A binding site rich in carboxylates poses a chemical problem: acidic side chains are well solvated, and a partner that covers them has to make up for the water it displaces. Here they lie among polar and nonpolar residues on the strands and loops of a probable glycine cleavage system H protein from Archaea.

Target sequence: MQIEGYEVPEDLYYTEDHLWVKVEDDGNVRVGMDAFGGTAAGTIEFIDLPMEDDEFEAGETFGSIESAKWVGKLTMPVTGTIIEVNSKIEDETGLIAEDPYGDGWLVLIKPSNLDEDLEKLIHGDEIKSWFERDIASR

Starting binder sequence: SEREKLRKLLIRLTEVNHIKSMFYKQQMKIAAKNLKNPKNKKAYRFAKELYKKYFTFHLKFRIQLVEVEQ

The two are predicted to dock like this:
Amino acid sequence: MQIEGYEVPEDLYYTEDHLWVKVEDDGNVRVGMDAFGGTAAGTIEFIDLPMEDDEFEAGETFGSIESAKWVGKLTMPVTGTIIEVNSKIEDETGLIAEDPYGDGWLVLIKPSNLDEDLEKLIHGDEIKSWFERDIASR
Amino acid sequence: SEREKLRKLLIRLTEVNHIKSMFYKQQMKIAAKNLKNPKNKKAYRFAKELYKKYFTFHLKFRIQLVEVEQ
């Protein structure tokens, strides 16, 4: 769907910090920054992503995105192990804003507590009202 | 001014901790090429601890710097 000019897919989960979360067919979880977050970040000066095999609990900081006037902590949406990191992002940080739901993805996670963690995320009919409220408050 | 002195200090602290964190991240990448070697596994865990430390300091000072510049 389109909300205030931003593409917001309805079949994803979202964090309050504008990360999207996609459960893939194999049960692994792909994570990126949504279209609003990518635009709000602006020109990215530094991005710090974890190593493969790093483990994090839900709510733990796993990386950062930094621009001239802003710092975004990247917060784990689900407990799990990093199994892949997007190798293009350090050289092509513009992908985060340009293709947020495709080549702009950040990490792939093997979850260890998926069902419980997903219930805490924004999903389904909640997405539209949350997104509208959040961007209006900014 | 006191604010300008703080700003210059935060710039330096942000930079130093960023450089240190990236150094230990690179040491993690080097050690990770062969983690079956016990020496490399030990080096990886050591570097990971220091990476986490300096990454946390970098973010702390970077956030404070953004607040001071506003």
């Amino acid at each position: 769907m389109q909300i205030e000019g931003y593409e917001v897919p309805e079949d994803l989960y979202y964090t309050e910090d504008h990360l999207w979360v996609k459960v893939e067919d194999d049960g692994n979880v792909r994570v990126g920054m949504d279209a609003f977050g990518g635009t709000a970040a602006g020109t990215i000066e530094f991005i710090d992503l974890p190593m493969e095999d790093d483990e994090f609990e839900a709510g733990e900081t796993f990386g950062s995105i930094e621009s001239a006037k802003w710092v975004g902590k990247l917060t784990m949406p689900v407990t799990g192990t990093i199994i892949e990191v997007n190798s293009k992002i350090e050289d092509e940080t513009g992908l985060i804003a340009e293709d947020p739901y495709g080549d702009g993805w950040l990490v792939l996670i093997k979850p260890s507590n998926l069902d419980e963690d997903l219930e805490k995320l924004i999903h389904g009919d909640e997405i539209k009202s949350w997104f509208e409220r959040d961007i209006a408050s900014r | 001014s006191e604010r300008e002195k703080l700003r210059k200090l935060l710039i330096r602290l942000t930079e130093v901790n960023h450089i240190k964190s990236m150094f230990y991240k690179q040491q993690m990448k080097i050690a990770a090429k062969n983690l079956k070697n016990p020496k490399n596994k030990k080096a990886y865990r050591f570097a990971k601890e220091l990476y986490k430390k300096y990454f946390t300091f970098h973010l702390k000072f970077r956030i404070q710097l953004v607040e001071v510049e506003q």

All structures and binding outcomes described here come from computation, and none has been measured. The starting 70-residue minibinder cannot be placed on the target with confidence. Each design edits the binder and is compared with the reference, the best sequence up to that point.

## Design 1: position 28

Changing methionine 28 to histidine leaves predicted binding essentially unchanged. With either side chain in the first helix, the binder's placement is too uncertain to assign contacts. The starting sequence remains the reference.

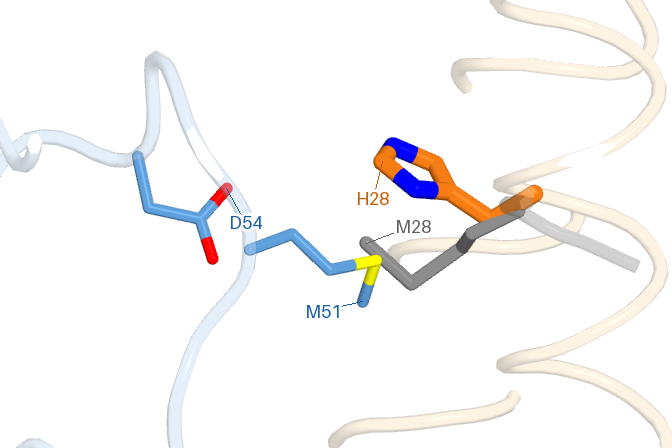
Methionine 28 to histidine near target Met51 and Asp54, with the old side chain gray, the new one orange and target residues blue. Each close-up shows one of several predicted models, with close polar atoms joined by dashes; a bond that most other predictions lack is treated as absent in the text.

## Design 2: position 55

The edit of phenylalanine 55 to tyrosine is computed to be neutral. Adding a hydroxyl to this ring in the second helix does not settle the binding mode, and the edit is dropped.

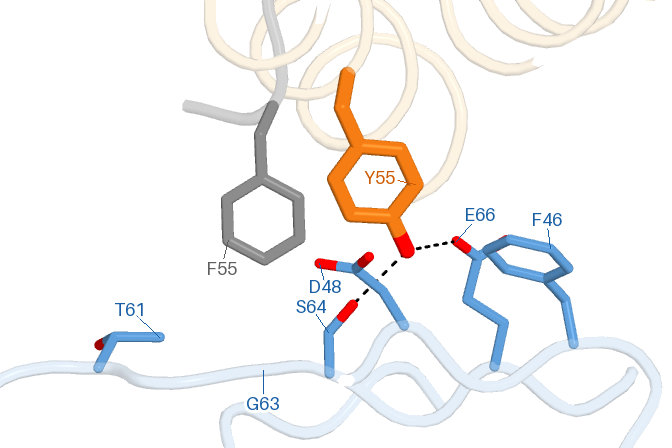
Phenylalanine 55 to tyrosine, with target Phe46, Asp48, Ser64 and Glu66.

## Design 3: position 51

With tyrosine 51 changed to lysine, predicted binding is weaker. A positive charge might seem suited to an acidic target, but neither version docks reliably, so contacts cannot explain the decline. Tyrosine stays.

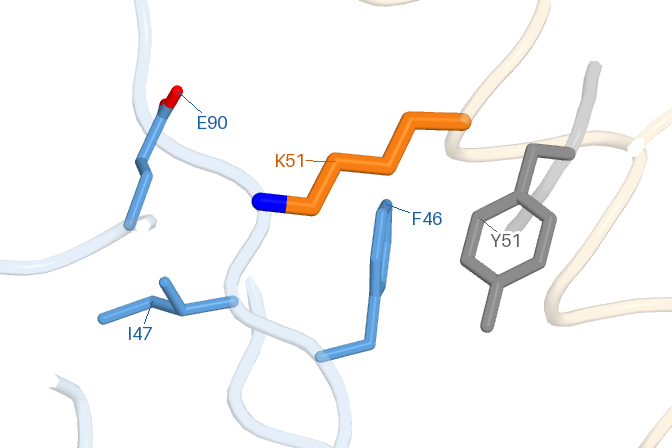
Tyrosine 51 to lysine, with the old binder overlaid on the new pose near target Phe46, Ile47 and Glu90.

## Design 4: position 51

Changing tyrosine 51 to histidine makes predicted binding stronger. The previously uncertain binder now adopts a defined pose, in which His51 of the second helix hydrogen-bonds to target Asp48. The compact imidazole may place a donor where the longer tyrosine and lysine cannot. This design becomes the reference.

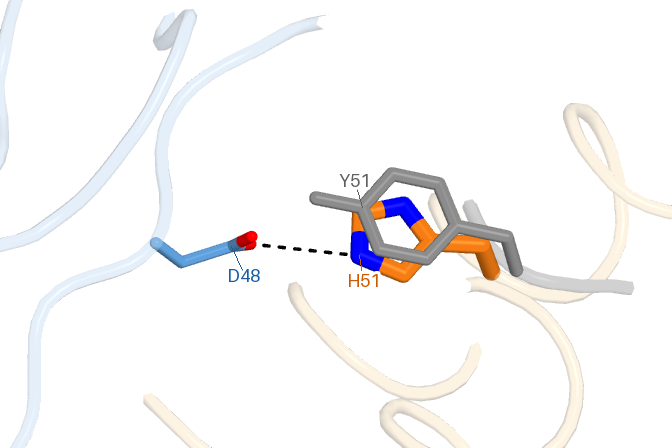
Tyrosine 51 to histidine, with target Asp48.

## Design 5: position 55

The edit of phenylalanine 55 to methionine is computed to be highly favorable. The ring rests against target Asp48, Gly63 and Ser64, whereas methionine lies against target Phe46 and Asp48. A flexible thioether chain plausibly fits this strand surface better than a rigid ring, and it reaches a nonpolar partner. Met55 joins His51 in the new reference.

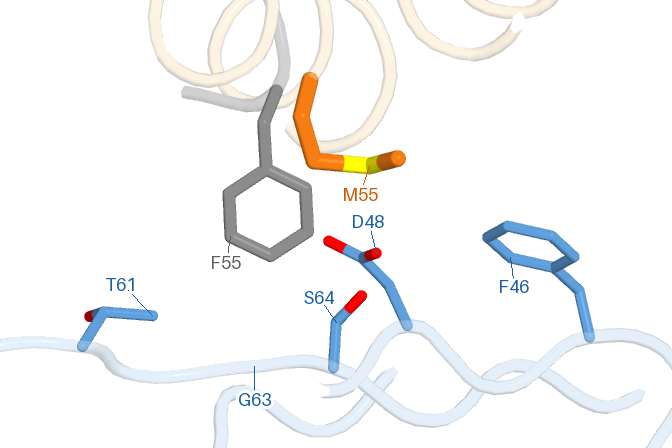
Phenylalanine 55 to methionine, with target Phe46, Asp48, Gly63 and Ser64.

## Design 6: position 57

Changing phenylalanine 57 to glutamate makes no appreciable difference to the score. Neither side chain, on the second helix, keeps a contact with the target, which probably explains the tolerance. Binder Arg62 loses its hydrogen bond to the backbone of target Ala68 at no evident cost. The edit is not kept.

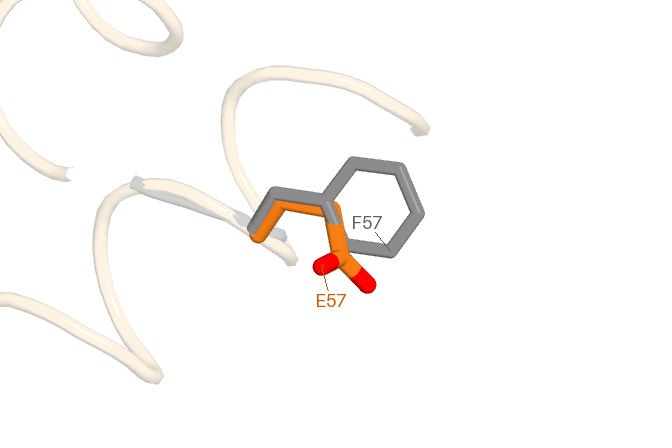
Phenylalanine 57 to glutamate, with no target residue near enough to show.

## Design 7: positions 58 and 62

Together, histidine 58 to phenylalanine and arginine 62 to tyrosine make predicted binding much weaker. In the reference, His58 lies against target Glu66 and hydrogen-bonds to it. Binder Arg62 forms salt bridges with target Glu45 and Glu66, bonds to the backbone of Ser67 and Ala68, and touches Val71.

The edited binder no longer has a dependable pose. Removing a donor and a positive charge from this acidic patch is a likely cause, though the two effects cannot be separated. Both edits are discarded.

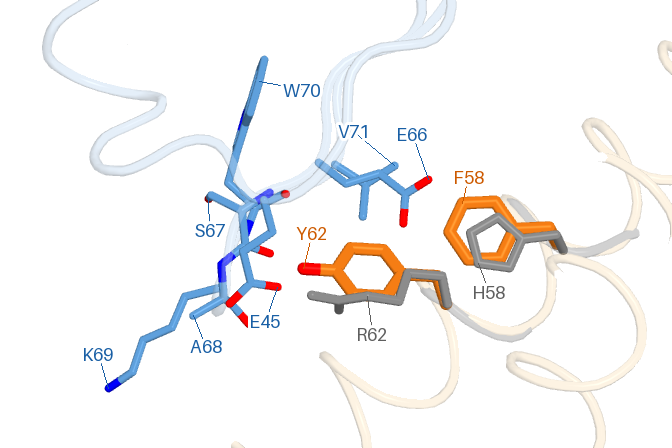
Histidine 58 to phenylalanine and arginine 62 to tyrosine, overlaid on the earlier pose near target Glu45, Glu66, Ser67 and Val71.

## Design 8: positions 62 and 66

The design combining arginine 62 to lysine with valine 66 to isoleucine is superior by the score. Lys62 retains the links to target Glu66, the Ser67 backbone and Val71, while giving up Glu45 and Ala68. Near the end of the second helix, Ile66 keeps valine's contact with target Lys69 and adds Trp70. Binder Leu59 also gains contact with target Val71.

Extra nonpolar contact with the charge preserved may explain the gain, but neither edit can be credited alone. Both enter the reference.

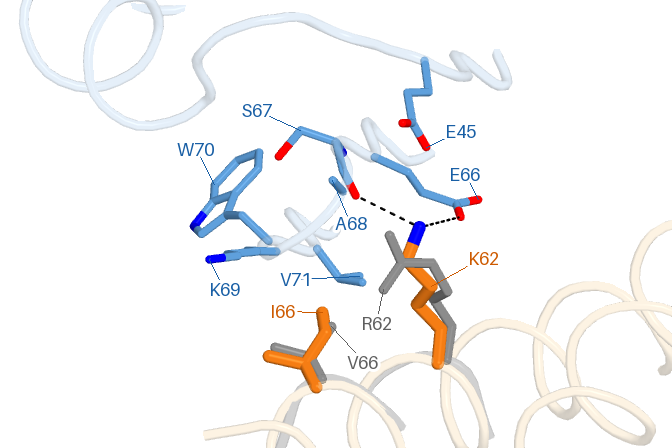
Arginine 62 to lysine and valine 66 to isoleucine, with target Glu66, Ser67, Lys69, Trp70 and Val71.

## Design 9: position 59

Changing leucine 59 to glutamate is computed to be unfavorable. Leucine covers target Ser64, Glu66 and Val71 from the second helix. Glutamate still touches Val71 and hydrogen-bonds to Ser64, but brings its negative charge close to Glu66, and repulsion probably outweighs the new bond. Binder Lys48 also loses its packing against target Asp54, and binder Lys52 its salt bridge to target Glu60. Leucine is retained.

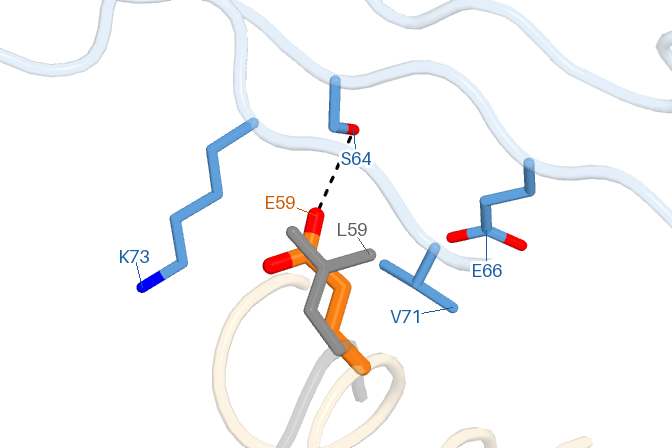
Leucine 59 to glutamate, with target Ser64, Glu66, Val71 and Lys73.

## Design 10: positions 28 and 48

Predicted binding is far weaker after methionine 28 to tyrosine and lysine 48 to tryptophan. Met28 only grazes target Met51 and Asp54, while Tyr28 settles against Met51. On the second helix, Trp48 contacts target Asp54 and Phe56 but cannot form lysine's salt bridge to Asp54. Binder Tyr44 loses contact with target Met51. The two large rings may crowd this region, although neither is tested alone. The reference stands.

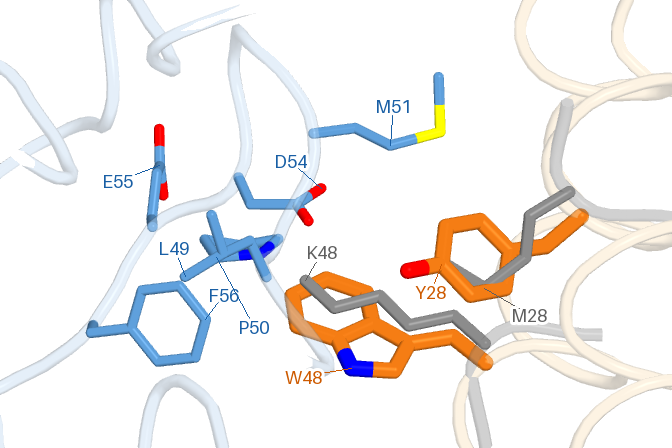
Methionine 28 to tyrosine and lysine 48 to tryptophan, with target Met51, Asp54 and Phe56.

## Design 11: position 48

Lysine 48 to phenylalanine scores level with the reference. The salt bridge to target Asp54 disappears, and the ring lies against Asp54 and Phe56. Either the new packing offsets the lost ion pair, or that pair contributes little. Lysine stays.

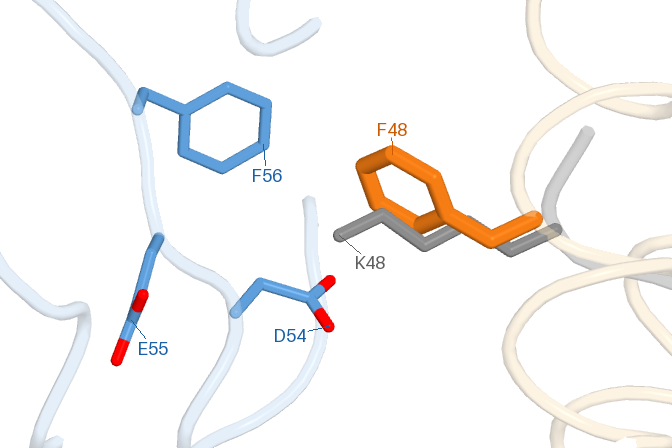
Lysine 48 to phenylalanine, with target Asp54, Glu55 and Phe56.

## Design 12: positions 44 and 48

Pairing tyrosine 44 to tryptophan with lysine 48 to phenylalanine is computed to be strongly unfavorable. Tyr44, on the second helix, touches target Met51 and hydrogen-bonds to Asp54. Trp44 merely rests against Asp54, and Phe48 touches only target Phe56, so both polar links to Asp54 are gone. Since Phe48 alone is neutral, the penalty appears to come from Trp44 or from the combination. Neither edit is kept.

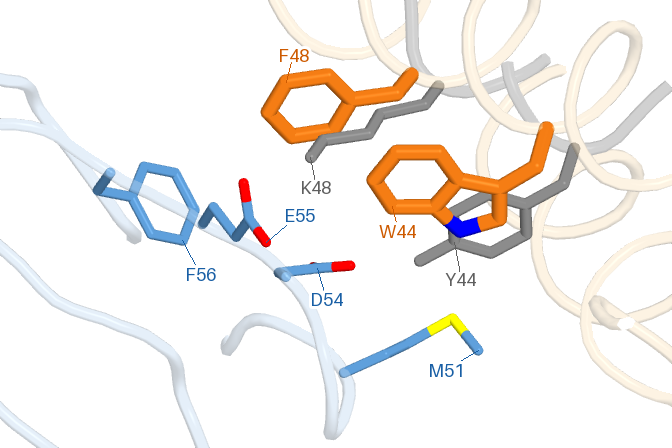
Tyrosine 44 to tryptophan and lysine 48 to phenylalanine, with target Met51, Asp54 and Phe56.

## Design 13: positions 44 and 66

With tyrosine 44 to serine and isoleucine 66 to phenylalanine, the design is markedly inferior by the score. Ser44 loses tyrosine's hold on target Met51 and Asp54. Phe66 adds target Ala68 and Val71 to isoleucine's contacts, and binder Met22 reaches target Phe46, but binder Lys62 loses its bond to the backbone of target Ser67. The shortened side chain, a ring that disturbs the neighboring lysine, or both could be responsible. The reference is unchanged.

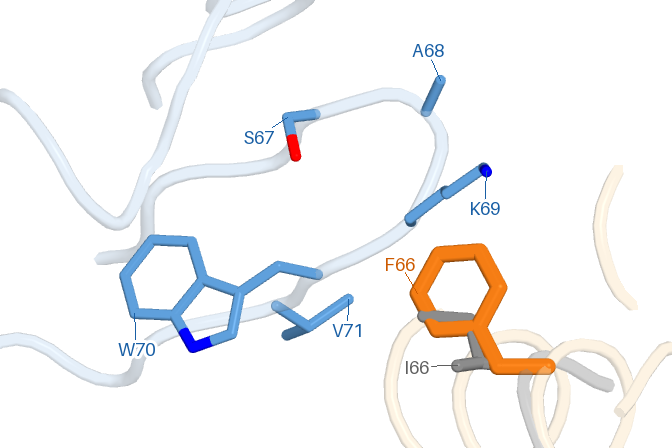
Isoleucine 66 to phenylalanine, with target Ser67, Ala68, Lys69, Trp70 and Val71.

## Design 14: position 56

Threonine 56 to aspartate has no clear effect on predicted binding. Neither residue engages the target steadily from the second helix. The salt bridge between binder Lys52 and target Glu60 is lost, which suggests it is dispensable. The edit is set aside.

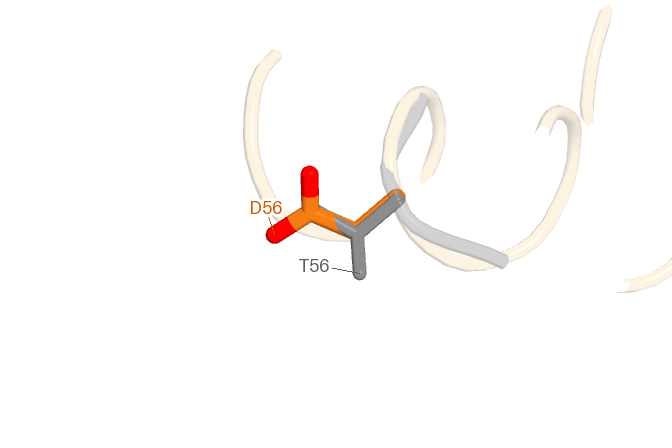
Threonine 56 to aspartate, with no target residue in drawing range.

## Design 15: position 29

Changing lysine 29 to arginine is computed to be neutral. Both long, cationic side chains reach from the first helix to lie against target Met51, so the interaction is much the same. Lysine remains.

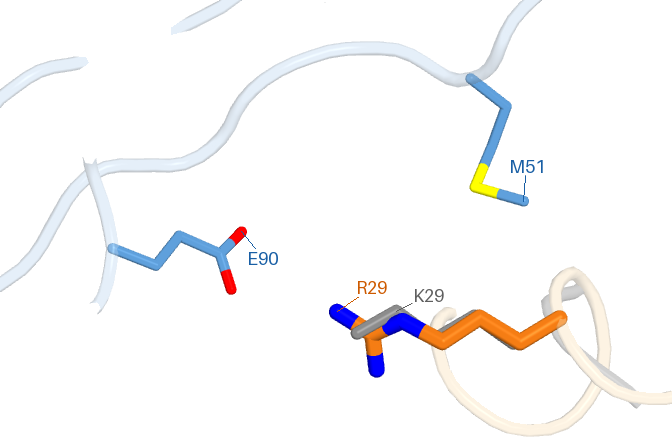
Lysine 29 to arginine, with target Met51 and Glu90.

## Design 16: position 35

After leucine 35 to lysine, predicted binding holds about steady. This loop position goes from having no stable contact to forming a salt bridge with target Asp53, while binder Leu59 loses target Val71. An ion pair at the rim may gain little over solvation by water. The edit is not adopted.

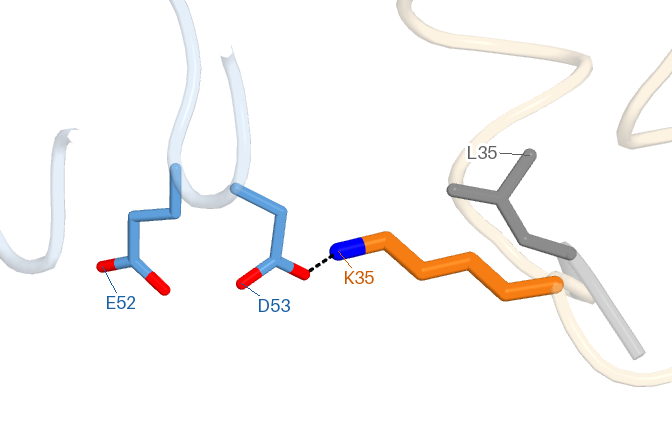
Leucine 35 to lysine, with target Glu52 and Asp53.

## Design 17: position 44

Tyrosine 44 to methionine is comparable to the reference by the score. Methionine only brushes target Met51 and lacks the hydrogen bond to Asp54. Binder Lys29 gains a salt bridge to target Glu90, while binder Lys48, Lys52 and Leu59 each lose a contact. These changes do not readily explain the tie, but tyrosine's hydrogen bond appears nonessential. Tyr44 stays.

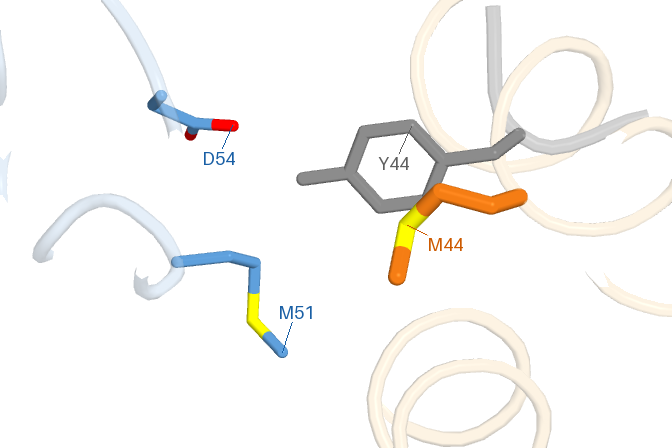
Tyrosine 44 to methionine, with target Met51 and Asp54.

## Design 18: positions 48 and 63

Combining lysine 48 to phenylalanine with isoleucine 63 to glutamine leaves predicted binding about the same. Phe48 again trades the salt bridge for packing against target Asp54 and Phe56. On the second helix, Gln63 makes only slight contact with target Val71, which isoleucine packs against, and binder Met22 gains target Phe46. As Phe48 is neutral alone, position 63 seems tolerant too. Neither edit carries forward.

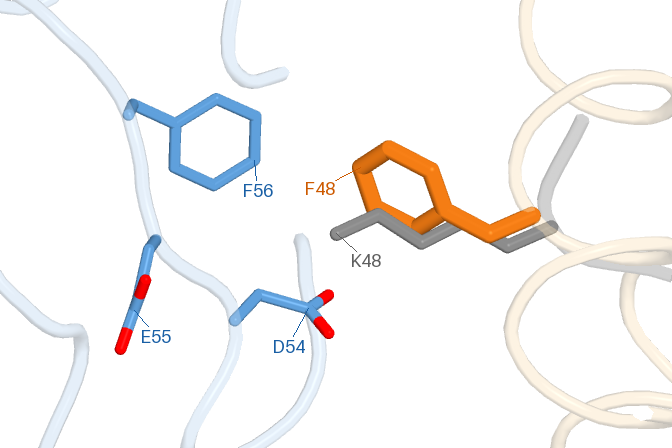
Lysine 48 to phenylalanine, with target Asp54, Glu55 and Phe56.

## Design 19: positions 18 and 58

Histidine 18 to phenylalanine with histidine 58 to tyrosine gives much weaker predicted binding. The binder shifts to a different pose. His18, on the first helix, contacts target Phe46, but Phe18 finds no lasting partner. Tyr58 loses histidine's hydrogen bond and packing with target Glu66 and only skims Glu45. Both designs that replace His58 fare poorly, hinting at its importance, though each carries a second edit. The reference is retained.

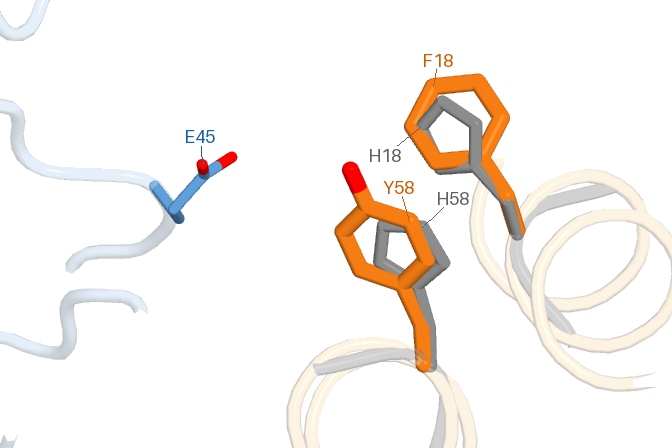
Histidine 18 to phenylalanine and histidine 58 to tyrosine, with the old binder overlaid on the new pose near target Glu45.

## What the predictions favor

Design 8 is the best overall, with a confidently modelled interface and far stronger predicted binding than the start. It carries tyrosine 51 to histidine, phenylalanine 55 to methionine, arginine 62 to lysine and valine 66 to isoleucine.

Final binder sequence: SEREKLRKLLIRLTEVNHIKSMFYKQQMKIAAKNLKNPKNKKAYRFAKELHKKYMTFHLKFKIQLIEVEQ

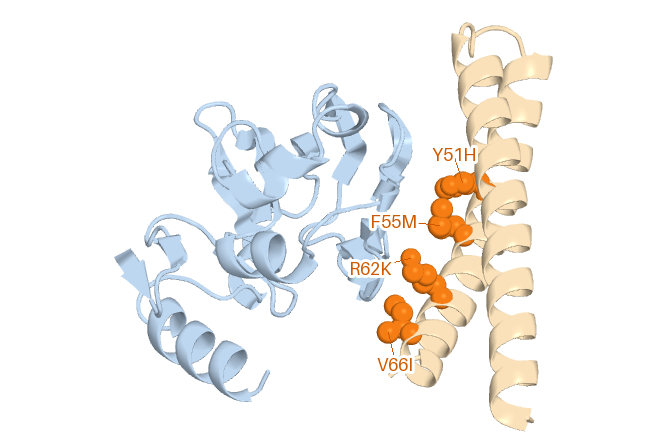
The final complex, with the target pale blue, the binder pale orange and side chains that differ from the start as orange spheres.

The predictions favor a second helix that presents hydrogen-bond donors to the target's carboxylates, interspersed with moderately sized nonpolar side chains. The clearest evidence supports histidine at binder position 51 and methionine at 55, both against target Asp48, and leucine over glutamate at 59, beside target Glu66 and Val71. Paired edits suggest keeping His58 and a positive charge at 62 for target Glu66, and isoleucine at 66 for target Lys69 and Trp70.

From the first helix, His18 contacts target Phe46, and Lys25, which is never varied, pairs with target Asp48. Binder position 44 accepts tyrosine or methionine, and 48 lysine or phenylalanine. The edits tried at 29, 35, 56, 57 and 63 matter little.

The predictions disfavor a negative charge next to target Glu66, paired aromatic replacements that remove the polar links to that residue, and combinations that add bulky rings around target Met51 and Asp54. An additional contact or peripheral salt bridge does not by itself ensure stronger predicted binding.